Client: A phenylalanine sits in a loop at this site, beside helices rich in leucine and alanine. The target is a DUF433 domain-containing protein, and the design is an 84-residue minibinder.

Target: MFDKKCIVMQELLKRIVIDPEVMAGKPVIRGTRITVDLVLELLAAGMSPEEISQDYRISIEDIRAVLLYAARGSHLDFPGLRSSGRSF

Starting binder: SREERILLNRLLAPAKKLLRIIYAIIKKKKRAGNMKAVRKLVSKGKELLQLVLEVAVQLGFINKEQERKIFEKMAKEVEERAAQ

Folding the sequences together gives this model.
């Protein structure tokens, strides 16, 4: 049954919005100007989810949505992470 | 199922990519002799792994027991990679 997992993913992904008038259309956490890319950069820099949540006034669920959004866009590099010359 | 495994692997891919960045930073701190920073970054890498696995549980791809087993295996890999 695929419907239940799709519904759960859709509900979590509702936390990420794309609006051409906000951050030049970059994906952001709903109700903020905090981009998916910024959260990924902070995680890569070694900030914990709790530190990010407190510092940027976003929820742990928002951070989980960022990770799911990045996974769903599987062929895209994380902006700011210099993916050129890096491969698994 | 096969589809569930594929989706789980795609969820893990961002974490693995972020860990590669963390390992690059770890190598710089090791060359500088800053082993305190190395241990902190290893701990942060494990936190990132845990976060991704919690999303996988939330989505129903794995249960909590599977999460624990996968975490133990991958956290050991984080430690071993950082020791290189």
């Amino acid at each position: 049954m695929f419907d239940k997992k799709c519904i759960v993913m859709q509900e979590l992904l509702k936390r990420i919005v794309i609006d051409p008038e906000v951050m030049a259309g970059k994906p952001v956490i709903r109700g903020t100007r905090i981009t998916v890319d910024l959260v990924l950069e902070l995680l890569a820099a070694g900030m914990s989810p709790e530190e990010i949540s407190q510092d940027y006034r976003i929820s742990i669920e928002d951070i989980r949505a960022v990770l799911l959004y990045a996974a769903r866009g599987s062929h895209l590099d994380f902006p700011g992470l210099r993916s050129s010359g890096r491969s698994f | 199922s096969r589809e569930e495994r594929i989706l789980l692997n795609r969820l893990l891919a961002p974490a693995k990519k972020l860990l590669r960045i963390i390992y690059a930073i770890i190598k710089k701190k090791k060359r500088a002799g800053n082993m305190k920073a190395v241990r902190k970054l290893v701990s942060k890498g494990k936190e990132l792994l845990q976060l991704v696995l919690e999303v996988a549980v939330q989505l129903g791809f794995i249960n909590k027991e599977q999460e624990r087993k996968i975490f133990e295996k991958m956290a050991k890999e984080v430690e071993e990679r950082a020791a290189q």

Consultant: Every structure and outcome here is computed, with the modelled interface judged in place of any measurement.

Client: If the binder carried Leu51Met in its second helix, would binding get stronger?

Consultant: Leu51 has no assignable contacts, because the starting pose is uncertain. No, binding is predicted to weaken instead. The methionine variant cannot be placed reliably either, so contacts offer no explanation. The start remains the incumbent, our best design so far.

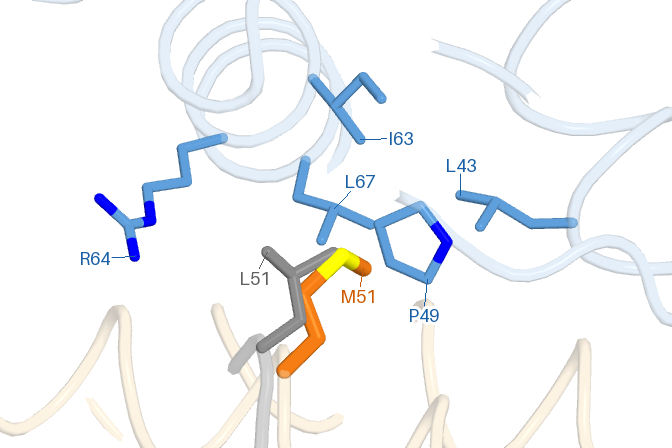
Binder mutation Leu51Met, with the old side chain gray, the new one orange, and target residues including Leu43, Pro49 and Leu67 blue. These views use one predicted model apiece and draw its polar contacts as dashes; the discussion ignores those that don't recur across predictions.

Client: Is Lys44Arg, in the same helix, likely to make the binder stickier?

Consultant: Lys44's partners are equally uncertain. Yes, the prediction is far stickier. Arg44 hydrogen-bonds to the backbone of target Gly46, rests against Gly46 and Ser48, and forms a salt bridge with Glu51. Its broad guanidinium group probably anchors the binder by engaging backbone and acid together. This becomes the incumbent.

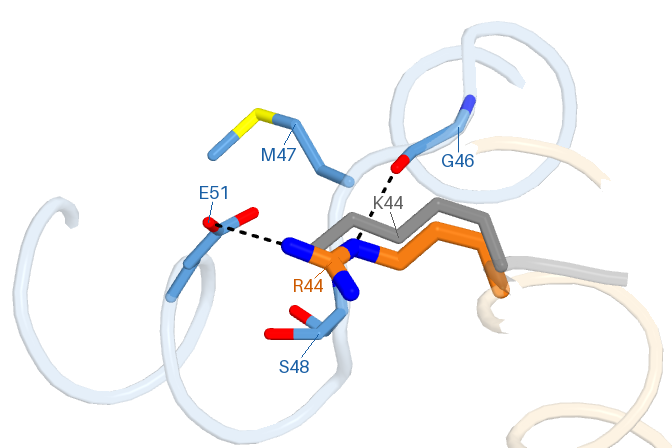
Lys44Arg with target Gly46, Met47, Ser48 and Glu51.

Client: What does Ile21Gly/Leu59Val do to binding?

Consultant: Ile21, in the first helix, lies against target Ala44; Leu59, in the second, meets target Val8, Met9 and Leu68. The pair strengthens predicted binding and is kept. Gly21 only grazes Ala44, and Val59 retains Val8 and Met9. Binder Ile22 gains a backbone-to-backbone hydrogen bond with Ala44 and contact with Gly46, while binder Ile25 reaches target Ala45. Less bulk may allow a closer approach, though neither mutation can be credited alone.

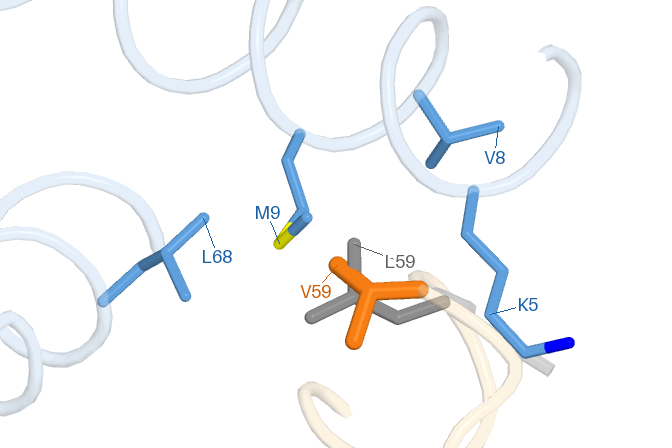
Leu59Val with target Lys5, Val8, Met9 and Leu68.

Client: With Glu3Gln, would binding get stronger?

Consultant: Glu3, early in the first helix, has no lasting contact with the target. No, predicted binding stays about the same. Gln3 finds no partner either, which probably makes the charge unimportant. The incumbent stays.

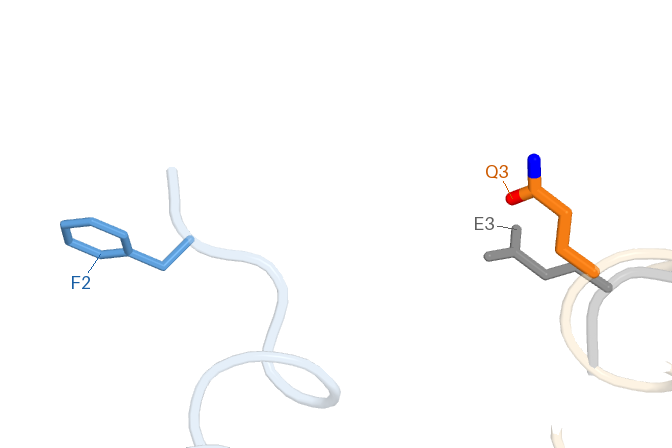
Glu3Gln with target Phe2.

Client: Is Glu4Arg/Phe61Leu likely to make the binder stickier?

Consultant: Glu4 forms a salt bridge with target Lys5, and Phe61, in a binder loop, leans on target Met9. No, binding is expected to be unchanged, and the pair is dropped. Arg4 puts a positive charge near Lys5, while Leu61 keeps Met9. Binder Gln58 loses its hydrogen bond to target Arg64, and binder Val59 leaves target Val8. The contacts don't explain why this costs so little.

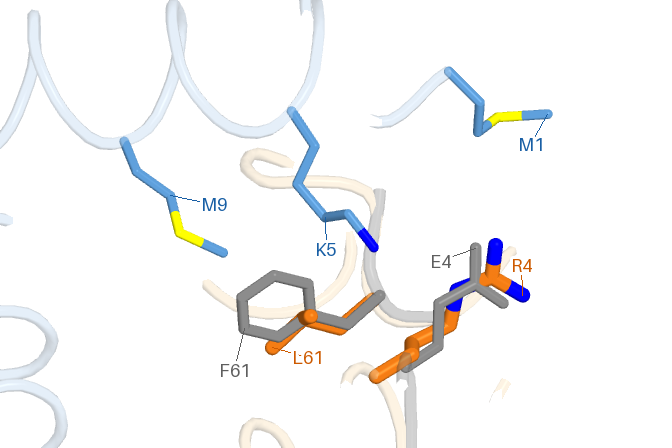
Glu4Arg/Phe61Leu with target Met1, Lys5 and Met9.

Client: What does Arg10Leu/Ile25Glu, in the first helix, do to binding?

Consultant: Arg10 just brushes target Ala71, Arg72 and Gly73, and Ile25 covers target Ala45. The pair weakens modelled binding and is set aside. Leu10 skims target Ala71 and Phe78, Glu25 still meets Ala45, and binder Val59 loses Val8. A carboxylate may be poorly suited to lying against alanine's methyl group, but the two effects cannot be separated.

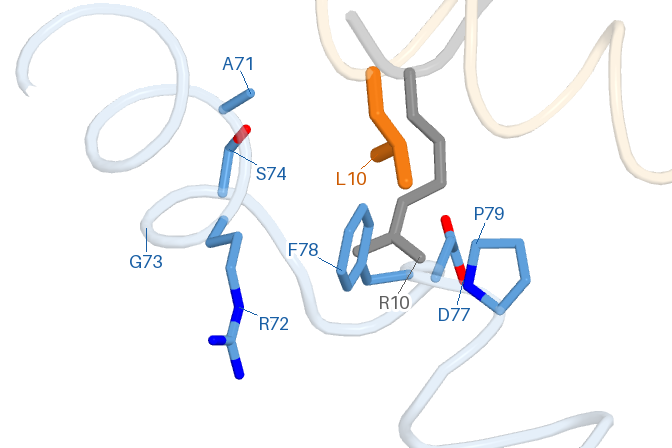
Arg10Leu with target Ala71, Arg72, Gly73 and Phe78.

Client: If the binder carried Glu3Asp/Glu4Gln, would it bind more strongly?

Consultant: Of the old residues, only Glu4 engages the target, at Lys5. No, computed binding stays about level, so the incumbent stands. Neither new residue holds a contact, which suggests that the salt bridge contributes little, as is common for ion pairs exposed to water.

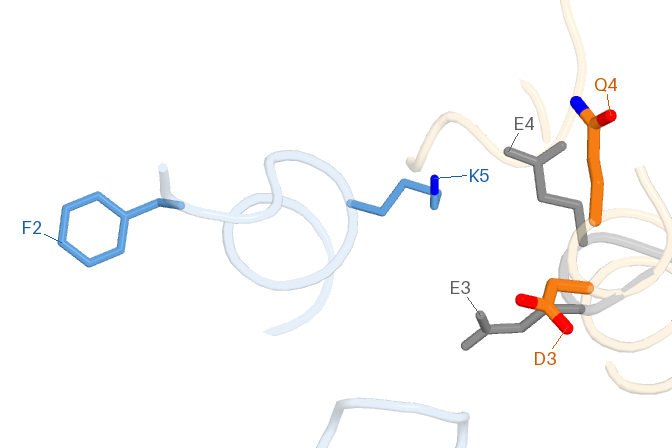
Glu3Asp/Glu4Gln with target Phe2 and Lys5.

Client: Is Arg31Lys/Gln58Met likely to make it stickier?

Consultant: Arg31, late in the first helix, has no regular partner; Gln58, in the second, hydrogen-bonds to target Glu61 and Arg64. No, it is predicted to be less sticky, and neither mutation is kept. Lys31 stays unengaged, Met58 lies against Arg64 without those bonds, and binder Val59 loses Val8. The missing hydrogen bonds are a plausible cause, though this trial cannot isolate them.

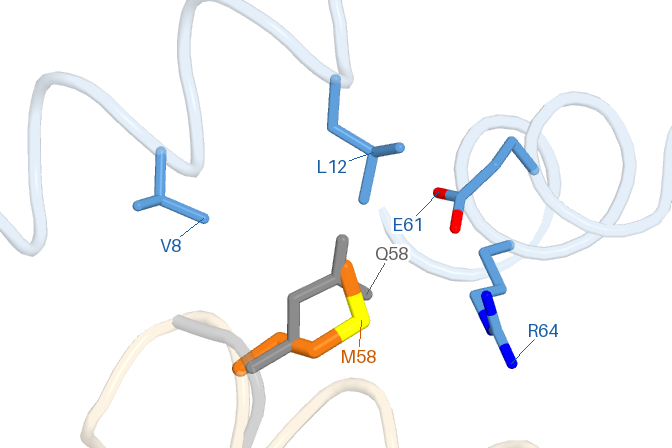
Gln58Met with target Val8, Leu12, Glu61 and Arg64.

Client: What does Gln58Met do alone?

Consultant: Gln58 again starts out bonded to target Glu61 and Arg64. The mutation weakens predicted binding, so glutamine stays. Met58 touches target Leu12 and Arg64, but that nonpolar contact apparently fails to repay the polar bonds in this incumbent.

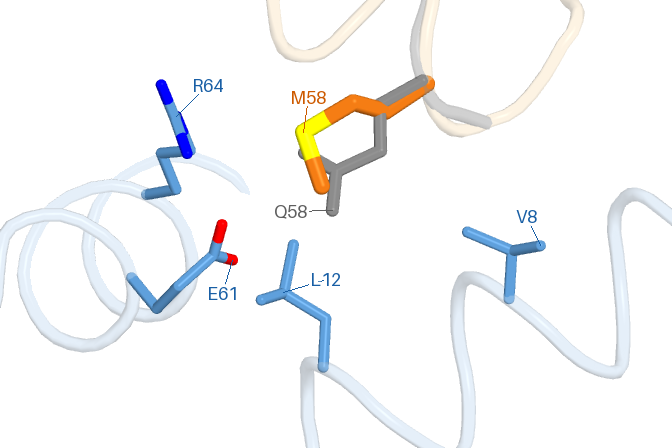
Gln58Met beside target Leu12, Glu61 and Arg64.

Client: Would binding get stronger with Val55Ile?

Consultant: Val55, in the second helix, sits against target Arg64. No, it is expected to weaken, and valine stays. Ile55 adds target Leu67, but binder Val52 loses that same leucine. The hydrogen bonds from binder Ile22 to target Ala44 and from binder Gln58 to Arg64 also go. The extra bulk may nudge the helices out of position.

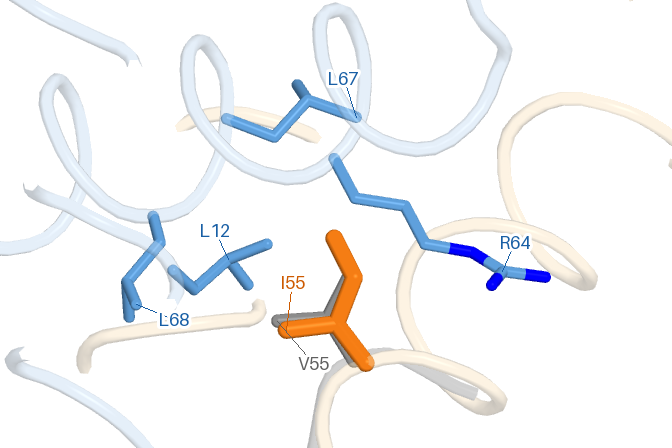
Val55Ile with target Leu12, Arg64, Leu67 and Leu68.

Client: Is Arg44Lys likely to make the incumbent stickier?

Consultant: Arg44 engages target Gly46, Ser48 and Glu51. No, the prediction is far less sticky, so arginine stays. Lys44 preserves the Glu51 salt bridge but loses the Gly46 hydrogen bond and the packing along that loop. Binder Ile22 loses its bond to Ala44, and binder Val59 its contact with Val8. Positive charge alone seems insufficient here.

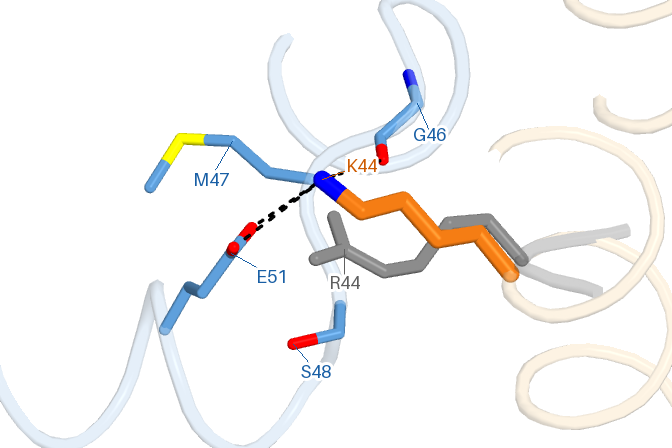
Arg44Lys with target Gly46, Ser48 and Glu51.

Client: What does Pro14Leu do to binding?

Consultant: Pro14, within the first helix, contacts target Ala70 and Ala71. The mutation strengthens modelled binding and joins the incumbent. Leu14 reaches target Leu67 and Leu76, binder Leu7 gains target Arg72, and binder Val55 gains target Leu67 and Leu68. In exchange, binder Leu18 leaves target Leu43, Val59 leaves Val8, and Gln58 loses its bond to Arg64. Leucine probably fills this hydrophobic patch better, and it restores the backbone NH that proline denies a helix.

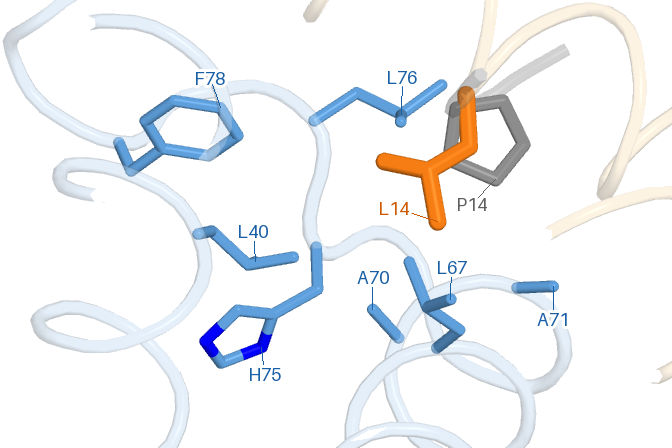
Pro14Leu with target Leu67, Ala70, Ala71 and Leu76.

Client: If the binder carried Leu51Val, would binding get stronger?

Consultant: Leu51 now rests on target Pro49 and Leu67. No, predicted binding stays about the same, and leucine is retained. Val51 keeps both partners, and binder Gln58 regains its bond to target Arg64. Either branched side chain seems adequate, whereas flexible methionine fared worse in the starting design.

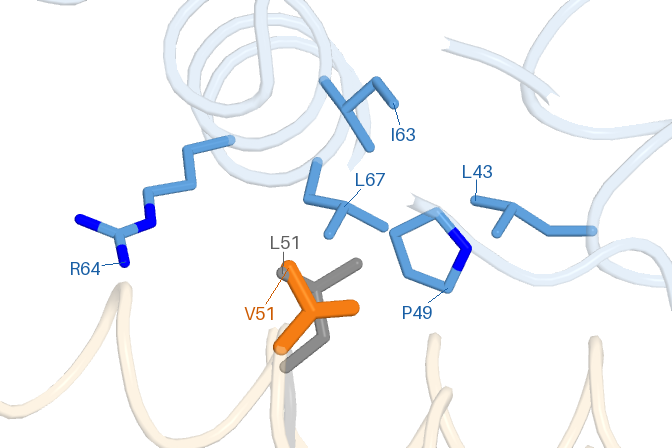
Leu51Val with target Leu43, Pro49 and Leu67.

Client: Is Arg10Glu likely to make it stickier?

Consultant: Arg10 now touches target Ala71 and hydrogen-bonds to the backbones of Ala71 and Gly73. No, binding is expected to be unchanged, so the incumbent holds. Glu10 keeps contact with Ala71 and bonds to target Ser74, while binder Leu14 picks up Ala70 and Ala71. These gains may offset the lost bonds.

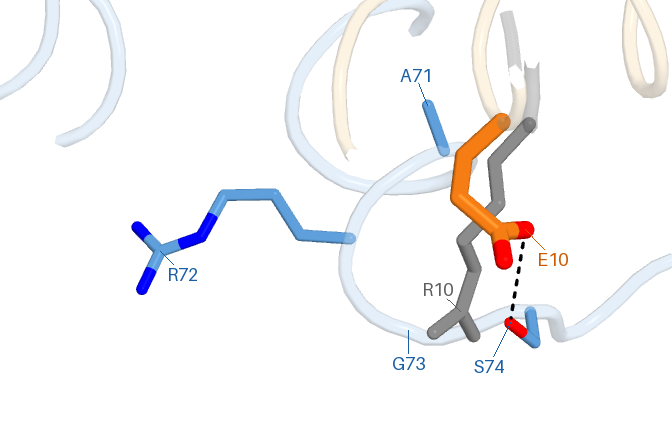
Arg10Glu with target Ala71, Arg72, Gly73 and Ser74.

Client: What does Gln58Met do with Leu14 in place?

Consultant: Here Gln58 hydrogen-bonds only to target Glu61. Nothing notable happens; computed binding holds steady, and glutamine stays. Met58 again meets target Leu12 and Arg64. With the Arg64 bond already absent, there is probably less to lose than before.

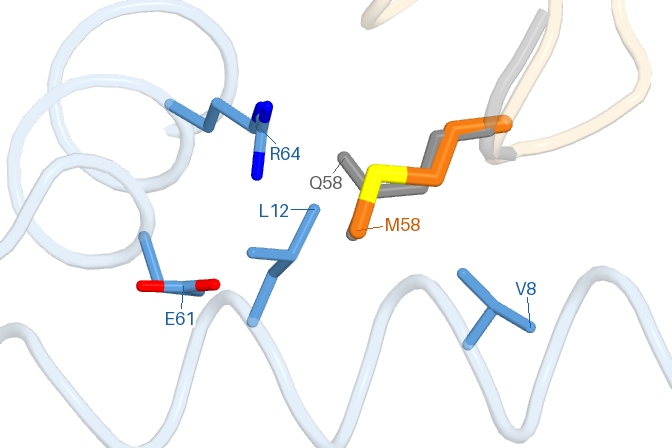
Gln58Met among target Val8, Leu12, Glu61 and Arg64.

Client: Would Leu14Phe/Leu48Phe give stronger binding?

Consultant: Leu14 contacts target Leu67 and Leu76, and Leu48, in the second helix, contacts target Leu43. No, predicted binding weakens greatly, and both leucines stay. Phe14 shifts to target Leu40, Leu67 and Ala70, while Phe48 touches Leu43 and Leu67. Binder Leu18 loses Leu40, and binder Ile22 loses both its Ala44 bond and its Gly46 contact. The rings may wedge the interface apart, though either could be responsible.

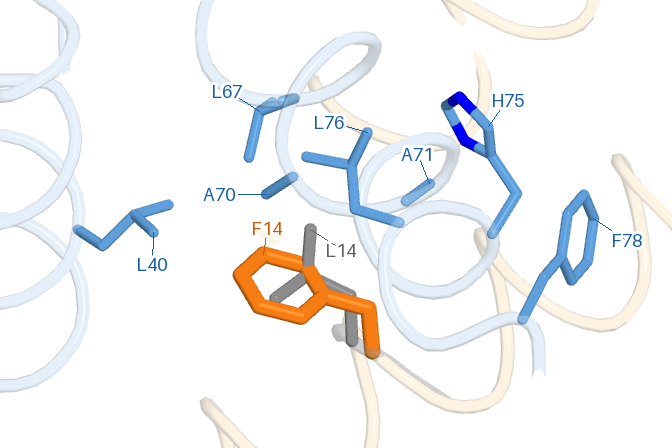
Leu14Phe with target Leu40, Leu67, Ala70 and Leu76.

Client: Is Arg10Trp likely to make the binder stickier?

Consultant: Arg10 holds the target backbone at Ala71 and Gly73. No, modelled binding is about unchanged, and arginine stays. Trp10 lies across target Ala71, Arg72 and His75; binder Leu14 gains target Ala70, and binder Val55 loses target Leu68. Packing seems able to replace hydrogen bonding at this position.

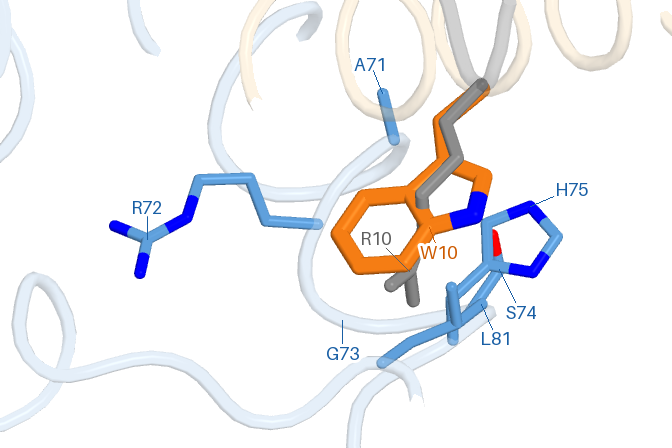
Arg10Trp with target Ala71, Arg72, Gly73 and His75.

Client: Which design comes out best overall?

Consultant: The one carrying Pro14Leu/Ile21Gly/Lys44Arg/Leu59Val. Its predicted binding is far better than the start's, and its interface is modelled with confidence.

Final binder: SREERILLNRLLALAKKLLRGIYAIIKKKKRAGNMKAVRKLVSRGKELLQLVLEVAVQVGFINKEQERKIFEKMAKEVEERAAQ

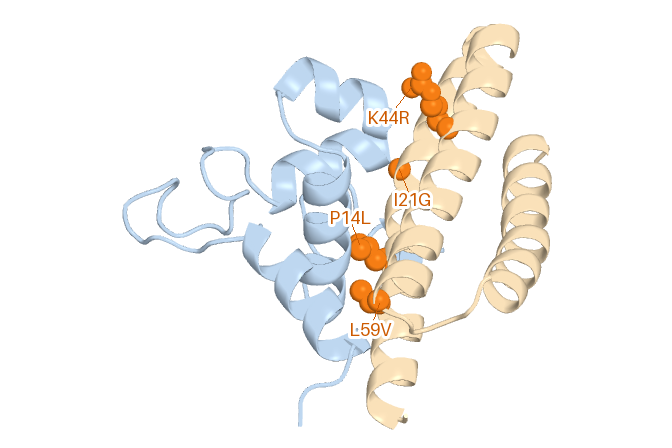
The whole final complex, with the target pale blue, the binder pale orange, and side chains that differ from the start as orange spheres.

Client: So what does this target want from a binder?

Consultant: Most clearly, the predictions favor arginine at binder position 44, linking the target's Gly46 backbone to Glu51. They also favor leucine at binder position 14, against target Leu67 and Leu76. Binder Leu18, Leu48, Leu51, Val52 and Val55 extend that aliphatic face over target Leu40, Leu43, Pro49, Leu67, Leu68 and the loop phenylalanine, Phe78.

Small residues at binder positions 21 and 59 are favored as a pair, with the backbone of Ile22 bonded to target Ala44. Glutamine is the safer choice at binder position 58, particularly when it reaches both target Glu61 and Arg64. Binder positions 3 and 4 look tolerant, and position 10 accepts arginine, glutamate or tryptophan.

On the binder, the predictions argue against lysine at 44, proline at 14, isoleucine at 55 and, with uncertain poses, methionine at 51. They also disfavor Arg10Leu/Ile25Glu and especially Leu14Phe/Leu48Phe as combinations. The favored surface has moderately sized aliphatic side chains that leave room for close hydrogen bonding to the target's backbone.